Fitting a helical minibinder to SH3-domain GRB2-like 3b

A mostly helical surface that mixes leucines, methionines and phenylalanines with charged side chains poses a chemical problem: a partner must cover the oily parts without stripping water from charges it cannot satisfy. Here that surface belonged to SH3-domain GRB2-like 3b from damselfishes (Pomacentridae), possibly a single domain of it, and the partner was an 87-residue minibinder. All structures and binding outcomes below were predicted by computer, and none was measured.

Target sequence: MLNTMSRIRGQGRATGYPQTEGMLGDCMLHYGQELGVASEFGGALAGVGEALQQVAQARDSLDVSVKRTFIDPMQELHNSELKDIRYQLKKVNGRRLDFDYKRRRRGKVPTEELRQAWDKFITSKELAERSMFTLLQNDMDQLGRLATLVAALLDFHRSAHRILQGLHGNMQASPAFHSCLLISLY

Starting binder: MTDEEFFELIKAFIRDLDSIFGSDSPLARQVKRAFIRRFNNIIAAGELVIAFLQMQSDDPESQELIRELRSEIEELREFIRWLESSS

Each step made one or more changes to the reference, the best design so far, and was judged against it. The first reference was the starting binder, which could not be placed reliably on the target.

1. F52L replaced a phenylalanine in binder helix 2, whose contacts were unknown, with a smaller hydrophobic residue. The change was expected to make no real difference and was not kept. The binder's position remained uncertain, so there was no structural lesson to draw.

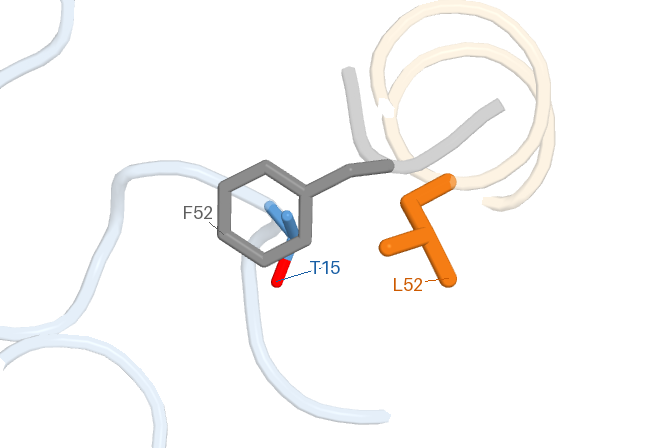
F52L near target T15, with the old binder laid onto the new pose, the old side chain gray, the new one orange and the target's residues blue. Each close-up shows one of several predicted models, with close polar atoms joined by dashes; the discussion ignores those that don't recur across predictions.

2. R38V exchanged a long, positive side chain in helix 2, also without known partners, for a short, branched one. This was expected to hurt. Valine is a poor helix former, which may have mattered, but there was still no dependable pose to inspect.

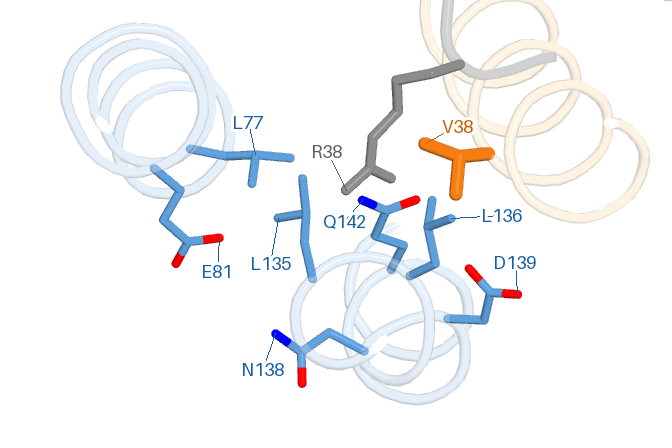
R38V among target L77, E81, L135, D139 and Q142.

3. R38N put a small, neutral amide in place of the same arginine. It too was expected to hurt, and arginine stayed. No reliable contacts explained why, although asparagine shares valine's short reach and modest liking for helices.

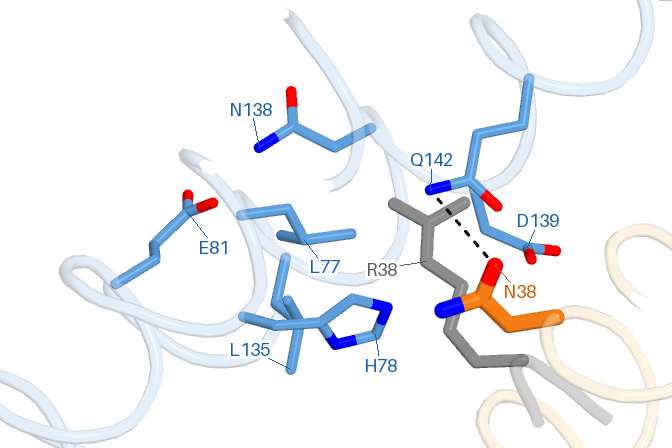
R38N with target L77, H78, E81, D139 and Q142.

4. F13I swapped an aromatic ring in helix 1, with no assignable contacts, for a branched aliphatic group. It was expected to help greatly and gave a new reference. The binder now had a defined pose, with I13 against target L82, R86 and L89. These residues lie on successive turns of a helix, and isoleucine probably fitted that ridge better than the broad, rigid ring.

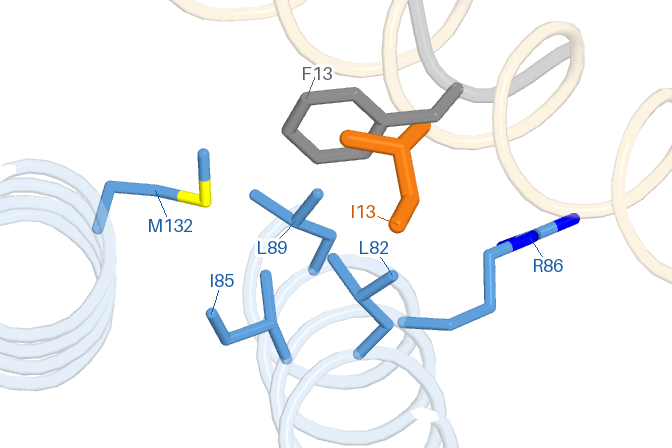
F13I beside target L82, I85, R86, L89 and M132.

5. I20F enlarged a helix 1 residue that rested on target L89, V92, N93 and K125. Expected to hurt badly, it was dropped. F20 kept those neighbors except K125, but binder I13 and L17 both left target L89, and binder D16 lost its hydrogen bond to target N93. Despite new contacts with target I85 and M132, the ring seemed to unseat helix 1 in this sequence context.

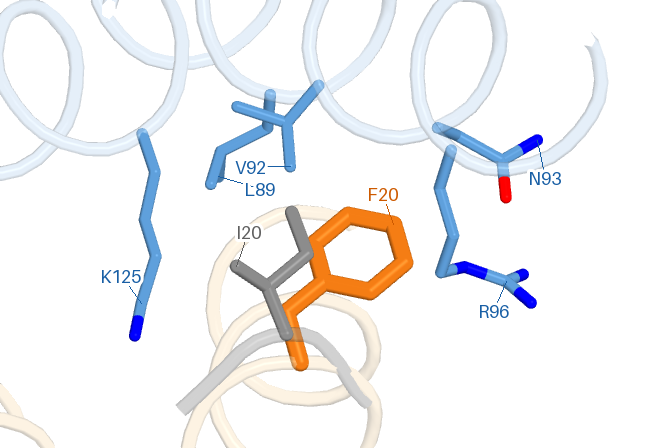
I20F with target L89, V92, N93, R96 and K125.

6. L9Q/D59S altered a helix 1 leucine lying against target L82 and R86, plus a loop aspartate with no lasting target contact. The pair was expected to hurt. Q9 only grazed the leucine's partners, S59 stayed unengaged, and the pose shifted, taking binder D3, F6 and F7 away from target M1. Lost hydrophobic packing at position 9 was the likelier cause, though neither change was tested alone.

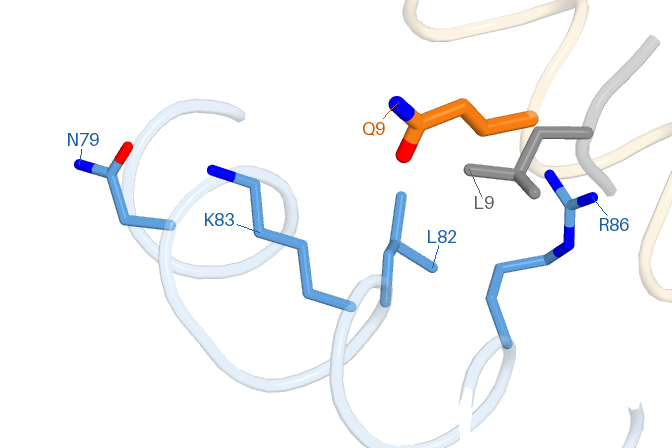
L9Q near target N79, L82, K83 and R86.

7. F6L/F35D/R38L spanned helices 1 and 2. Binder F6 had touched target M1, L77 and L82, and binder F35 had also covered L82, while R38 had met target Q142 and hydrogen-bonded to the backbone of target E76. Together the changes were expected to hurt severely, and the binder could no longer be placed with confidence. Putting aspartate's charge beside a leucine was a plausible culprit, but the other changes may have contributed.

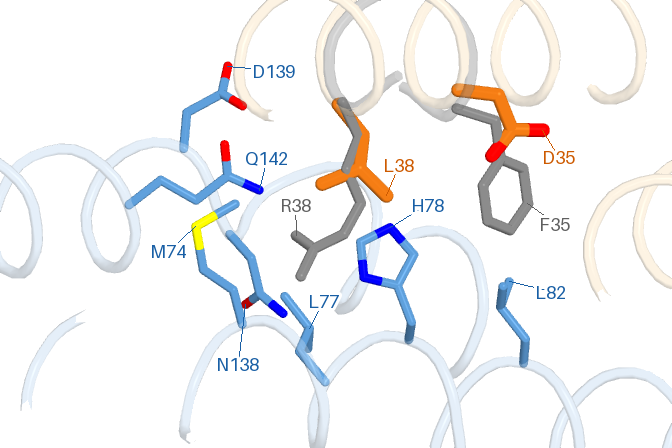
R38L and F35D with target M74, L77, H78, L82 and Q142.

8. F21W/E72D enlarged a helix 1 ring next to target K125 and E129, and shortened a helix 3 glutamate that touched target L2 and hydrogen-bonded to N3 and T4. Predicted binding was about the same, so the reference stood. W21 additionally reached target L89 and M132, while D72 bonded to target T4 and the M1 backbone. Losses elsewhere, including binder F6 and F7 leaving target M1, may have offset any gain.

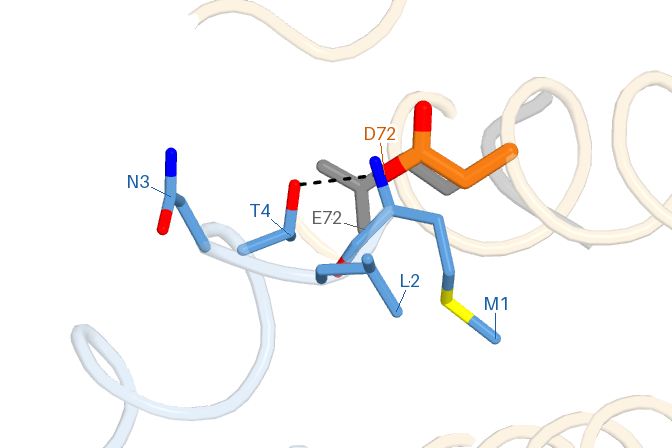
E72D beside target M1, L2, N3 and T4.

9. F6T/A12D/I13M altered helix 1, where F6 met target M1, L77 and L82, A12 met target R86, and I13 met target L82, R86 and L89. The set was expected neither to help nor to hurt and was not retained. T6 kept only target M1, M13 added target M132, and D12 formed salt bridges with target R86 and K90. Binder D16 switched its salt bridge from R86 to K90, so the new charge may partly have reshuffled existing pairings.

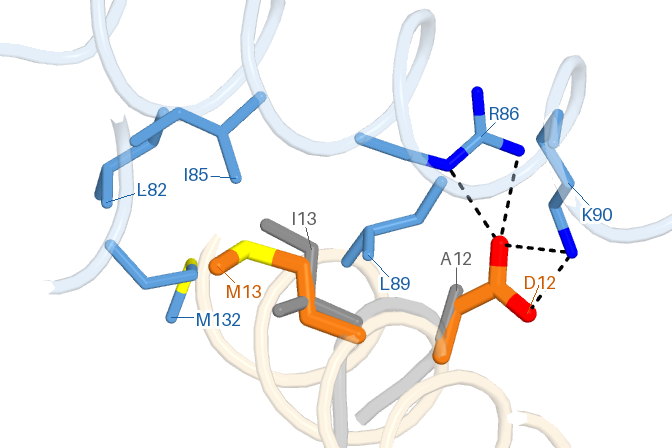
I13M and A12D with target L82, R86, L89, K90 and M132.

10. L17H/Q56K/L65F made a change in each helix. Binder L17 had contacted target L89 and M132, Q56 had contacted target Y17, and L65 had contacted target T4 and I8. The combination was expected to hurt a great deal. H17 left the hydrophobic pair for target K125, K56 made only glancing contacts, and F65 added target R7. As in step 5, binder I13 lost target L89 and binder D16 lost its bond to target N93. A polar histidine in an oily spot may have been responsible, though it was not isolated.

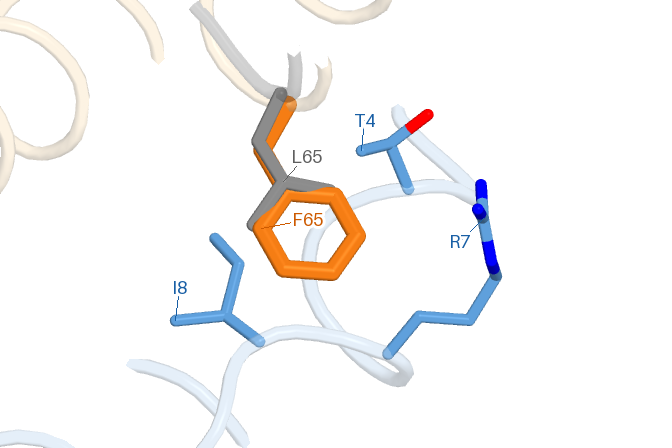
L65F near target T4, R7 and I8, with the old binder laid onto the new pose.

11. F21W/F52E revisited the ring beside target K125 and E129 and put an acid in place of the phenylalanine touching target Y17. This pair was expected to help, and both changes entered the reference. W21 spread across target L89, K125, A128, E129 and M132 and hydrogen-bonded to E129, which a phenylalanine side chain cannot do. E52 formed a salt bridge with target R59 and lay against L153. Since F21W had brought no net gain in step 8, the glutamate or the pairing probably mattered, although E72D could have masked a benefit there.

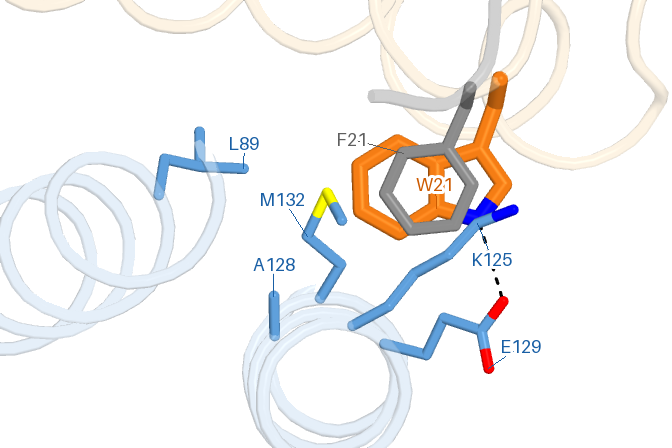
F21W among target L89, K125, A128, E129 and M132.

12. L9Q/E52F replaced the leucine on target L82 and R86 and reverted the glutamate that engaged target R59 and L153. The changes were expected to hurt. Q9 again made only faint contact, and F52 found no consistent partner. Weaker packing and the missing salt bridge were both reasonable explanations, and their shares could not be separated.

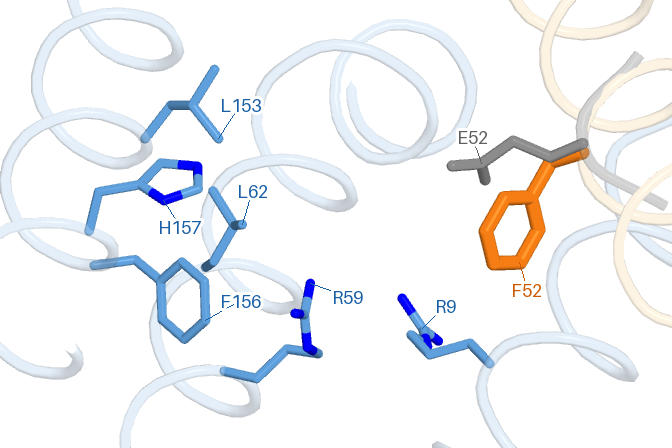
E52F with target R59, L62, L153, F156 and H157.

13. R38Q neutralized an arginine that now formed a salt bridge with target E81, bonded to the backbone of target L135 and touched Q142. Little effect on binding was expected, and the reference kept arginine. Q38 instead leaned on target M74 and hydrogen-bonded to H78, apparently an even trade. Glutamine is longer and more at home in helices than valine or asparagine, though those were tried in a different reference.

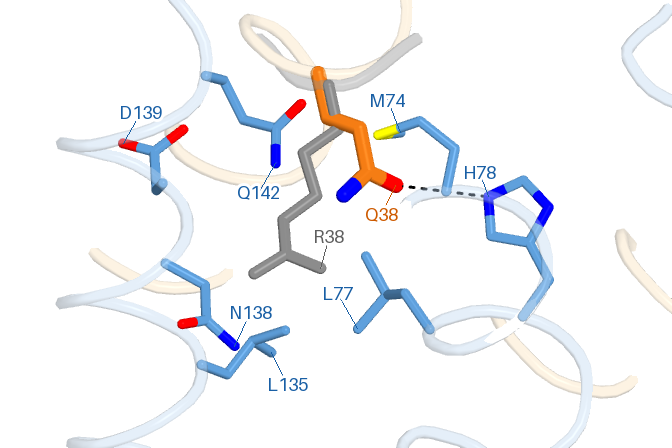
R38Q near target M74, H78, L135 and Q142.

14. L27G removed a helix 2 side chain that covered target M132. Losing it was expected to hurt. G27 made no stable contact with the target, although binder L17 regained target L89. The cost probably came from uncovering the methionine, from glycine loosening the helix, or from both.

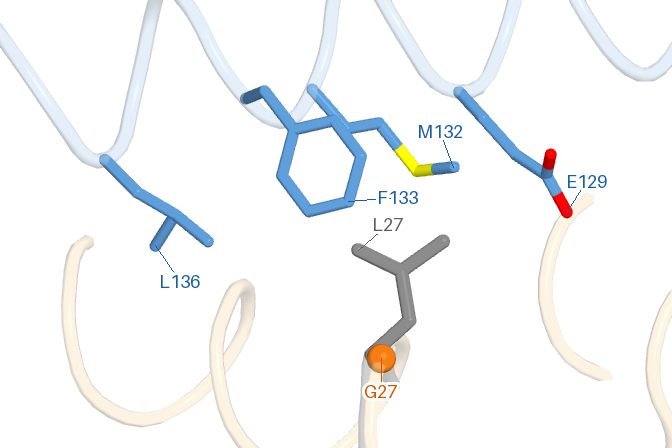
L27G beside target E129, M132, F133 and L136.

15. F6V/I20F/R38Q changed the phenylalanine on target H78 and L82, the isoleucine on target V92 and K125, and the arginine engaging target E81, L135 and Q142. The trio was expected to help and was carried forward. V6 retained target H78, and Q38 hydrogen-bonded to that histidine while touching target M74 and L77. F20 nestled among target V92, N93, R96 and F121, its backbone bonding to K125. Given step 5, the value of F20 seemed to depend on context: W21 or the accompanying changes may have accommodated it, but no single change could be credited.

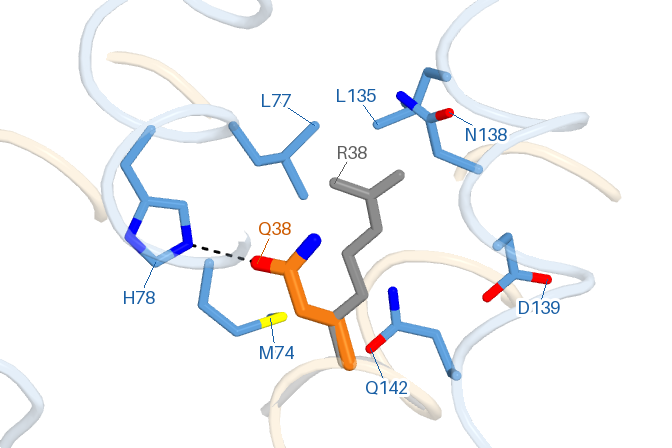
R38Q with target M74, L77, H78, L135 and Q142.

16. I13F/A45W/E72D enlarged the isoleucine on target L82, I85 and L89 and a helix 2 alanine on target F70, and shortened the glutamate bonded to target M1 and T4. This was expected to hurt sharply. F13 reached target R86, M132 and L135 but lost L89, W45 added target M5, V66, L149 and L153, and D72 kept the glutamate's partners. Binder D16 lost target L89 and N93. The added bulk may have pried the helices out of position, consistent with step 4, though either ring could have contributed.

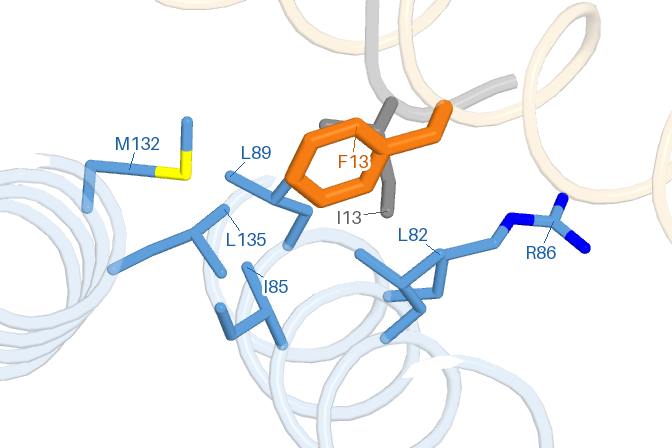
I13F among target L82, I85, R86, L89, M132 and L135.

The best design was the reference from step 15, carrying F6V/F13I/I20F/F21W/R38Q/F52E. It had a confidently modelled interface and was predicted to bind far better than the start.

Final binder: MTDEEVFELIKAIIRDLDSFWGSDSPLARQVKRAFIRQFNNIIAAGELVIAELQMQSDDPESQELIRELRSEIEELREFIRWLESSS

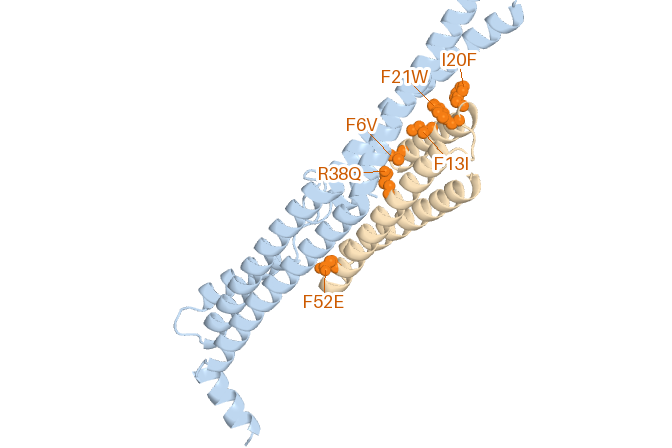
The whole final complex, with the target pale blue, the binder pale orange and side chains that differ from the start as orange spheres.

Overall, the predictions favored a well-fitted hydrophobic face against target L82, I85, L89 and M132. The clearest evidence was for isoleucine over phenylalanine at binder position 13 and for keeping leucine at 27. Combined changes also supported nonpolar residues at binder positions 9, 17 and 35, and tryptophan at 21. Around that core, the favored design matched polar partners: binder D16 with target R86 and N93, binder E52 with target R59 and H157, and binder Q38 with target H78, although arginine at 38 did about as well when compared directly.

The predictions argued against valine or asparagine at binder position 38 in the starting design and, less directly, against polar groups in the core or added bulk at 45. Phenylalanine at 20 was favored only in company with other changes. A recurring warning sign was binder helix 1 losing contacts with target L89 and N93, even when it gained others nearby.